# Substitutions in a minibinder against an MPT63-like protein

The target is an MPT63-like domain-containing protein from Mycolicibacter.

Target sequence: MKFSTTAAKTAAGAAGIAALSVFAATTAMAEPAIQPFGTPEQLHDGAMATSYTVSNLGPANVVIPGYQPHGKLYQADVTARADQGTVTPLVNDFNARAASSTTYHVVNTVPVPGGIPPTPIAQGDQAHGKIYFDVTGPAPDGVVYNDGVQDVLIWTSKA

Starting binder sequence: DFEEFRRRPPDTPDGREYKKLFKRFQQLGNTLEFHRGMMTPEDQRMTIDDYNSTQRKLEEMIAAAQ

The two are predicted to dock like this:
Amino acid sequence: MKFSTTAAKTAAGAAGIAALSVFAATTAMAEPAIQPFGTPEQLHDGAMATSYTVSNLGPANVVIPGYQPHGKLYQADVTARADQGTVTPLVNDFNARAASSTTYHVVNTVPVPGGIPPTPIAQGDQAHGKIYFDVTGPAPDGVVYNDGVQDVLIWTSKA
Amino acid sequence: DFEEFRRRPPDTPDGREYKKLFKRFQQLGNTLEFHRGMMTPEDQRMTIDDYNSTQRKLEEMIAAAQ
Repeated sequence: MKFSTTAAKTAAGAAGIAALSVFAATTAMAEPAIQPFGTPEQLHDGAMATSYTVSNLGPANVVIPGYQPHGKLYQADVTARADQGTVTPLVNDFNARAASSTTYHVVNTVPVPGGIPPTPIAQGDQAHGKIYFDVTGPAPDGVVYNDGVQDVLIWTSKA
Repeated sequence: DFEEFRRRPPDTPDGREYKKLFKRFQQLGNTLEFHRGMMTPEDQRMTIDDYNSTQRKLEEMIAAAQ
């Protein structure tokens, strides 16, 4: 069992390279991977790796028991494959995004119809299901995986 | 101080790691609260272990930030 943080690479460097540290800090933010819907994108997290595929973003015509939408429900299909290690899909990292940059969080306070299980996936296995968004503004054209710090993976109709 | 670290983690490698772990901790808690019905006992045990391990790591990071 691993208790690993994502190892911040302790490239404890030569202490005399402060200028490189400054440039590394200003350029350390990685650009997100951007692909069309339906293309697998890999997330690395320490010794674990997950391939996510997001597709079929669009309006949903379902009732989510226990949840009253404020806007229009949208859904997408997600497949998560455990490429390395046992992985747990962090479903709350998914957001829908409109061209205006308006962002809609995934519905996560109740079980959702046909929802992707947010439970462990053994290496070599995969899980599949839906995620839902409460769209209170412009229609989204993308889905973004944000790890709490930055956008990491993006699926979009405009790629 | 560690209360400031918890409330506003700095934009440093340690602060960024804290933000990621905290989001993971919240999501594991959400899973245990709202999604138990789709879990086998083994999934539940693994998820509880992951939740507790993540909590301990967060507490260690807060303590080290003094």

All structures and binding outcomes here are computational predictions, and none has been measured.

## Helix 2 beside the target's Asn108 loop

Binder Asn30, in helix 2, hydrogen-bonds to the backbone of target Asn108. Should Asn30Phe be considered a downgrade from the starting design?

Prediction: No, an upgrade. Phe30 gives up the hydrogen bond and lies against target Asn108, Thr109, Val110 and Pro111, so a broad nonpolar face probably suits this loop better than a small amide. The binder also shifts: its Lys23 gains a backbone hydrogen bond with target Asn92, and its Gln27 trades a bond to target Asp93 for bonds to the backbone of Val91 and Asn92. This mutant becomes the reference, the best design so far, on which the next substitution is made.

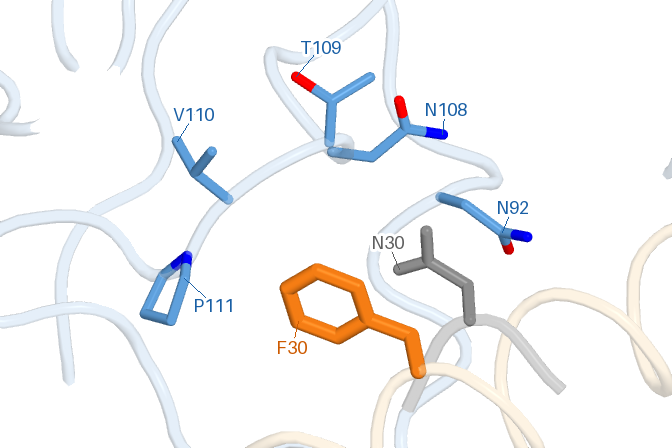
Asn30Phe, with the old side chain gray, the new one orange, and target Asn92 and Asn108 through Pro111 blue. Each close-up shows one of several predicted models, with close polar atoms joined by dashes; the text follows the consensus of the predictions, so the two can differ.

## Around target Leu90 and Pro120

Binder Arg24, in helix 2, rests against target Leu90. True or false: Arg24Tyr would cost the binder some of its binding.

Prediction: True, binding is expected to weaken, and the reference keeps arginine. Tyr24 still meets Leu90, but the binder moves and its Thr31 loses packing against target Pro118. The rigid ring may be harder to accommodate than a flexible chain.

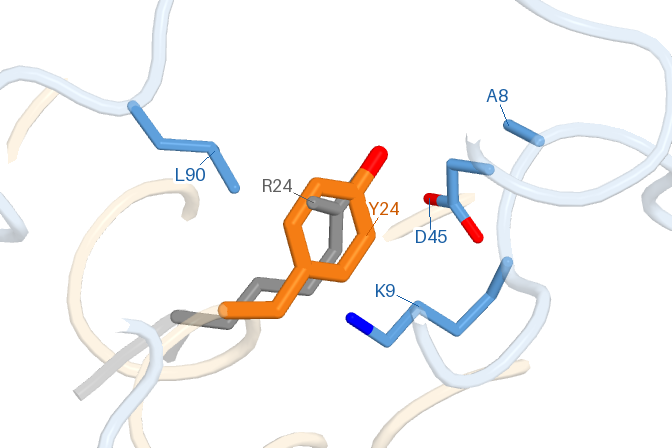
Arg24Tyr, with target Ala8, Lys9, Asp45 and Leu90.

Binder Thr47, in helix 3, only grazes target Pro120. Suppose Thr47Ile is introduced: what happens to binding?

Prediction: Probably little change at all. The binder repositions, and the more hydrophobic isoleucine settles against target Thr88 and Pro120. The added contact brings no clear modelled benefit, so Thr47 stays.

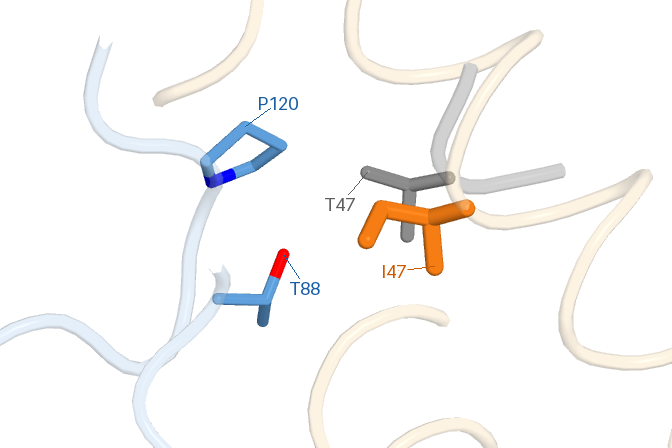
Thr47Ile, with target Thr88 and Pro120.

Binder Met39, in the loop between helices 2 and 3, lies against target Thr119 and Pro120. Would Met39Ile disrupt binding?

Prediction: Yes, modelled binding is severely disrupted, and methionine stays. Ile39 keeps Thr119 but loses Pro120. Although some contacts form elsewhere, binder Met38 leaves target Pro117, and binder Lys23 and Thr31 lose hydrogen bonds with target Asn92 and Pro118, respectively. Shorter and branched near the backbone, isoleucine probably cannot follow this surface as methionine does.

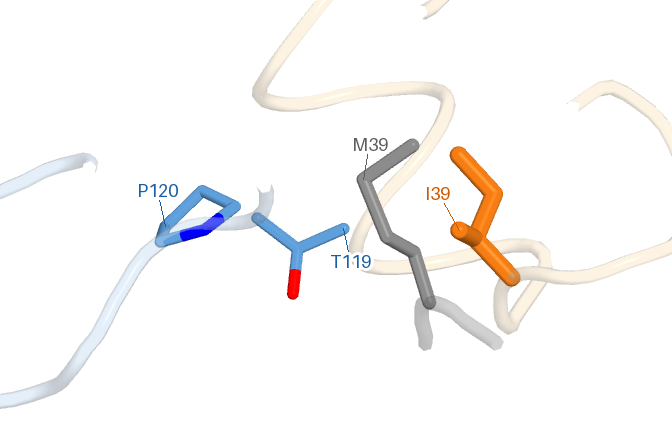
Met39Ile, with target Thr119 and Pro120.

## Helix 2 facing target Asp93

Binder Lys23 forms a salt bridge with target Asp93 and touches Gly148. It also makes backbone hydrogen bonds with target Asn92 and Asn146. Is Lys23Tyr an upgrade over the reference?

Prediction: No, it is a large downgrade and is not kept. Tyr23 retains only the contact with Gly148. The lost polar bonds are one possible cause and a poor fit of the bulky ring another, and this mutant alone cannot separate them.

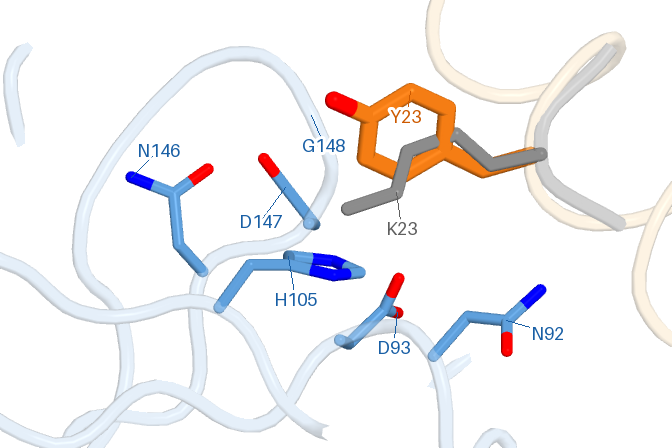
Lys23Tyr, with target Asn92, Asp93, His105 and Asn146 through Gly148.

Leucine offers an uncharged, aliphatic replacement for the same lysine and its bridge to target Asp93. Is Lys23Leu harmful or helpful to the complex?

Prediction: Neither; it is roughly neutral, and the reference stands. Like tyrosine, leucine keeps only the contact with target Gly148. The lysine's polar bonds therefore look dispensable, which points to size or shape as tyrosine's problem.

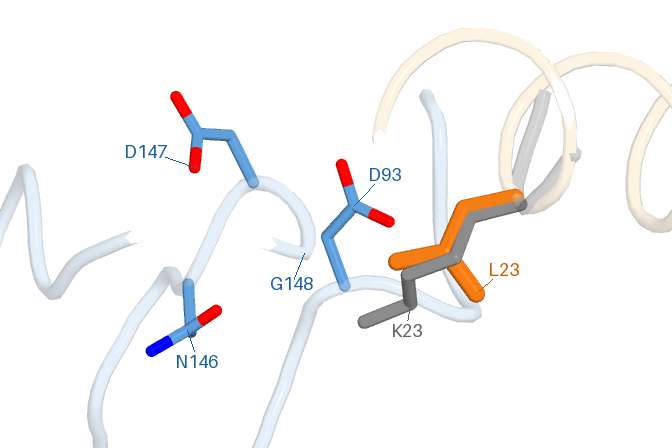
Lys23Leu, with the old binder overlaid on the new pose beside target Asp93 and Asn146 through Gly148.

Asparagine would put a short, neutral amide where binder Lys23 reaches target Asp93 and Asn146. Should Lys23Asn count as a downgrade?

Prediction: No, essentially a lateral move, so lysine stays. Asn23 hydrogen-bonds to target Asp93 and the backbone of Asp147, and binder Gln27 also bonds to Asp93. Meanwhile, binder Lys20 loses its salt bridge to target Asp147, and binder Phe30 loses target Val110 and Pro111. These gains and losses may cancel.

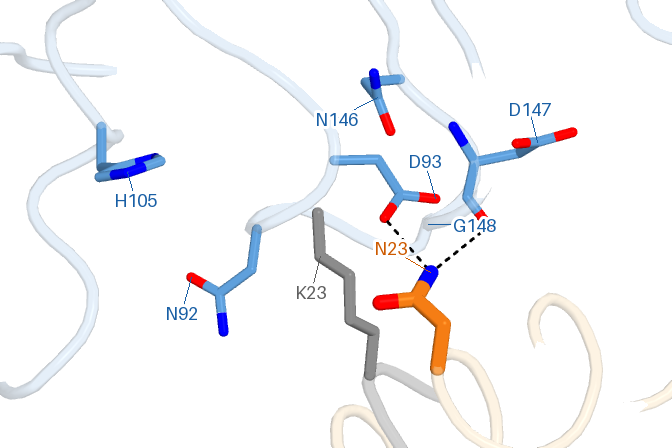
Lys23Asn, with target Asn92, Asp93, His105 and Asn146 through Gly148.

## The contact with target Leu90, and helix 1

Alanine would remove most of the side chain that binder Arg24 lays against target Leu90. True or false: Arg24Ala would cost some binding.

Prediction: False; computed binding is retained. The binder shifts and Ala24 scarcely reaches Leu90, suggesting that arginine's contact contributes little. With no gain, the reference is unchanged.

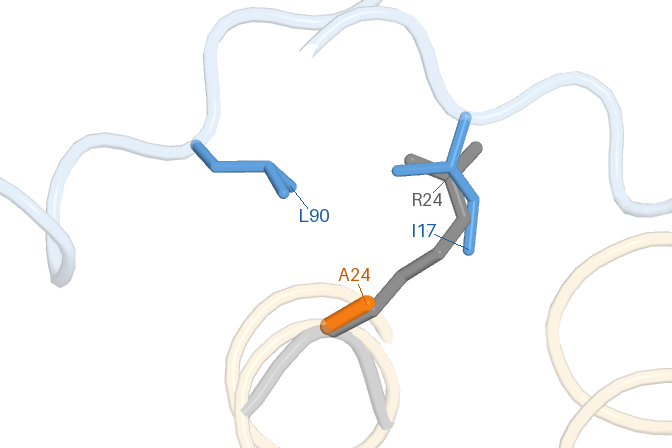
Arg24Ala, with the old binder overlaid on the new pose beside target Ile17 and Leu90.

Binder Arg7, in helix 1, has no lasting contact with the target. Suppose Arg7Asn is introduced: how does binding respond?

Prediction: It probably changes very little, and Arg7 stays. The binder's placement changes, but asparagine finds no partner either, consistent with a position outside the interface.

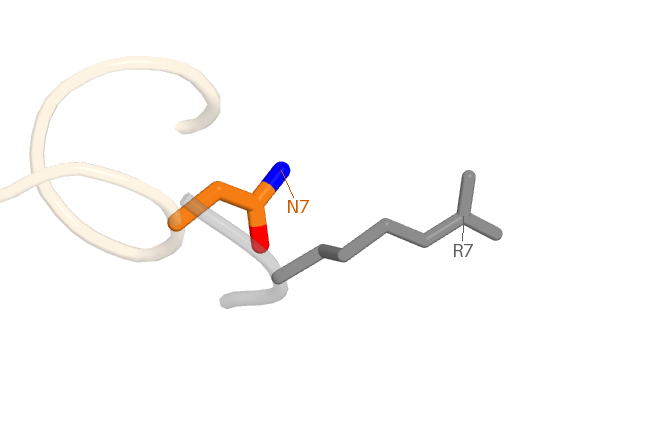
Arg7Asn, with no target residue near enough to draw.

Lysine would preserve the charge and flexibility of binder Arg24 beside target Leu90. Would Arg24Lys disrupt binding?

Prediction: No, modelled binding looks undisturbed, and the reference stands. Lys24 also rests on Leu90. Arginine, lysine and alanine all serve here, which supports the idea that tyrosine's ring fits poorly.

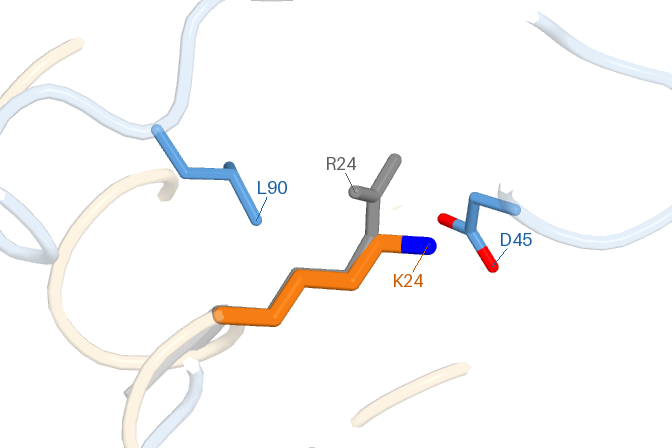
Arg24Lys, with target Asp45 and Leu90.

## Helix 2 facing target Asp147 and Pro118

Binder Lys20 lies against target Asp147 and Val149 and forms a salt bridge with the aspartate. Is Lys20Asn an upgrade over the reference?

Prediction: No, it is a large downgrade, and lysine stays. The binder shifts, and Asn20 makes only a hydrogen bond to the backbone of Asp147. Asparagine likely falls short because it lacks both the charge to pair with the carboxylate and the length to cover Val149.

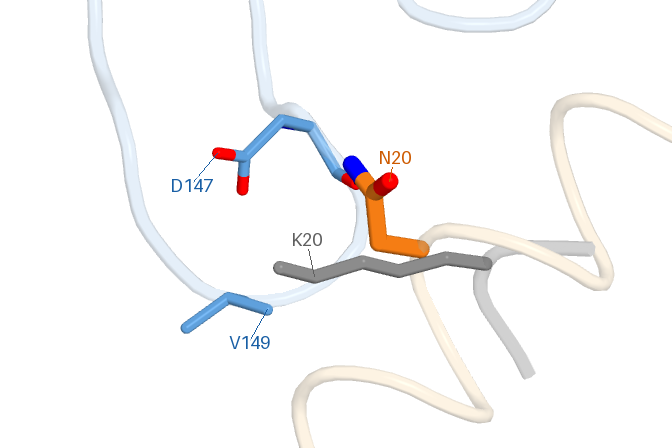
Lys20Asn, with target Asp147 and Val149.

Binder His35, farther along helix 2, sits against target Pro118. Is His35Tyr harmful or helpful to the complex?

Prediction: Helpful. Tyr35 spans target Pro111, Pro117, Pro118 and Thr119, and binder Phe30 now reaches Pro118 too. Aromatic rings stack well on prolines, so the larger ring plausibly makes fuller use of this patch. The reference now carries Asn30Phe+His35Tyr.

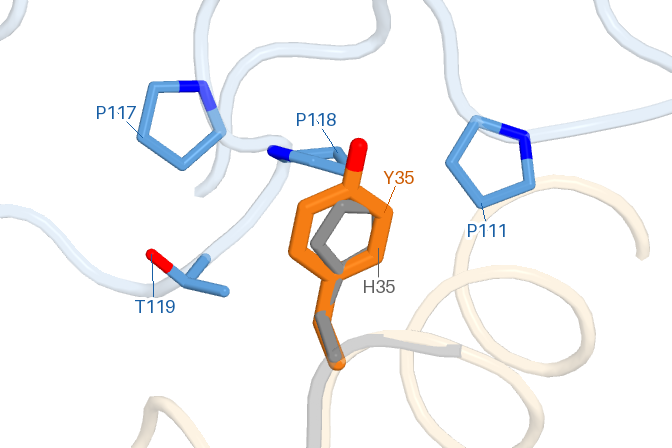
His35Tyr, with target Pro111, Pro117, Pro118 and Thr119.

## The edge near target Val149, and the outer surface

Binder Asp14, early in helix 2, has no consistent partner on the target. Is Asp14Glu a downgrade from the new reference?

Prediction: No, essentially a lateral move, and it is not kept. Glutamate extends the same charge by one carbon and still makes no stable contact, which probably explains the indifference.

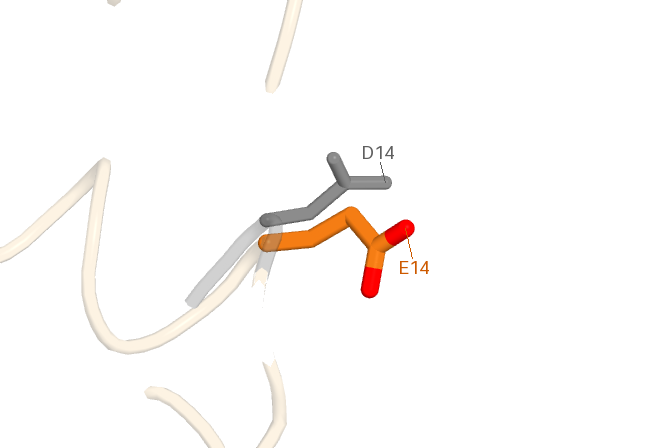
Asp14Glu, with no target residue near enough to draw.

Binder Lys19, in helix 2, just brushes target Gly148 and Val149. True or false: Lys19Arg would cost some binding.

Prediction: False; binding is expected to hold at about the same level, and Lys19 stays. Despite a shift of the binder, arginine makes the same glancing contacts, so this position seems peripheral.

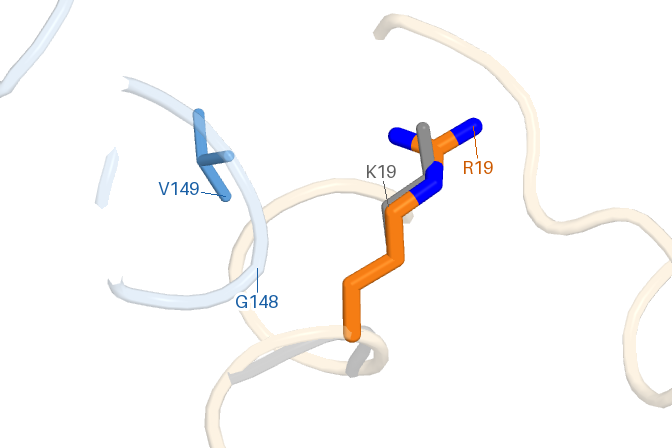
Lys19Arg, with the old binder overlaid on the new pose beside target Gly148 and Val149.

Binder Lys20 still pairs with target Asp147 and leans on Val149. Suppose Lys20Arg is introduced: what happens to binding?

Prediction: Probably little change, so the reference keeps lysine. Arginine preserves both the salt bridge and the packing. Set beside the asparagine mutant, this suggests that a long, positive side chain is what matters.

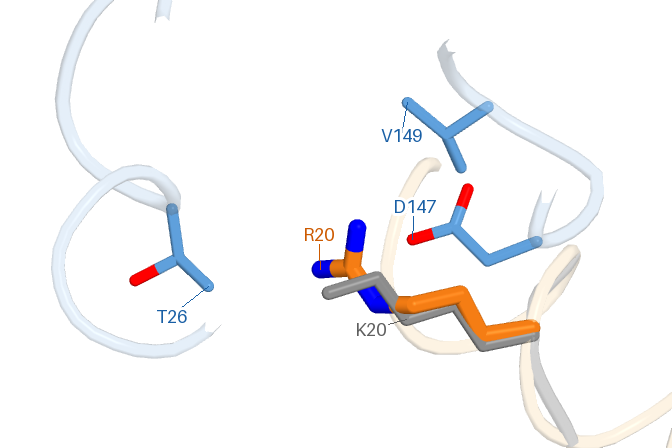
Lys20Arg, with target Thr26, Asp147 and Val149.

Binder Arg45, in helix 3, makes no persistent contact with the target. Would Arg45Gln disrupt binding?

Prediction: No, computed binding looks undisturbed, and the reference stands. Glutamine does not engage the target either, so the charge here appears unimportant to the interface.

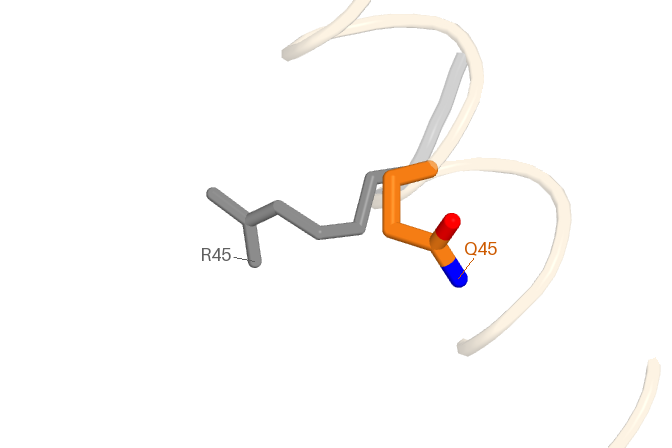
Arg45Gln, with no target residue near enough to draw.

## The whole interface

The best design overall is Asn30Phe+His35Tyr. It is predicted to bind far better than the starting design, with a confidently modelled interface.

Final binder sequence: DFEEFRRRPPDTPDGREYKKLFKRFQQLGFTLEFYRGMMTPEDQRMTIDDYNSTQRKLEEMIAAAQ

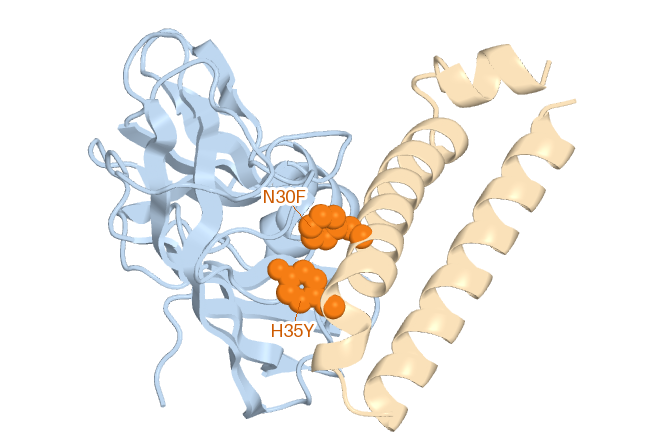
The final complex, with the target pale blue, the binder pale orange, and the substituted Phe30 and Tyr35 side chains as orange spheres.

Helix 2 carries most of the interface. The predictions favor large aromatic side chains at binder positions 30 and 35, with phenylalanine along target Asn108 through Pro111 and tyrosine over the neighboring prolines. They also favor a long, positive residue at position 20, facing target Asp147 and Val149, and flexible methionine at position 39, against target Thr119 and Pro120. Binder Gln27 and Thr31 hydrogen-bond to the target backbone, though no mutant tests their importance.

Binder position 23 accepts lysine, leucine or asparagine, and position 24 accepts arginine, lysine or alanine. The substitutions tried at 7, 14, 19, 45 and 47 make little predicted difference. The predictions argue against tyrosine at 23 or 24, short and neutral asparagine at 20, and branched isoleucine at 39.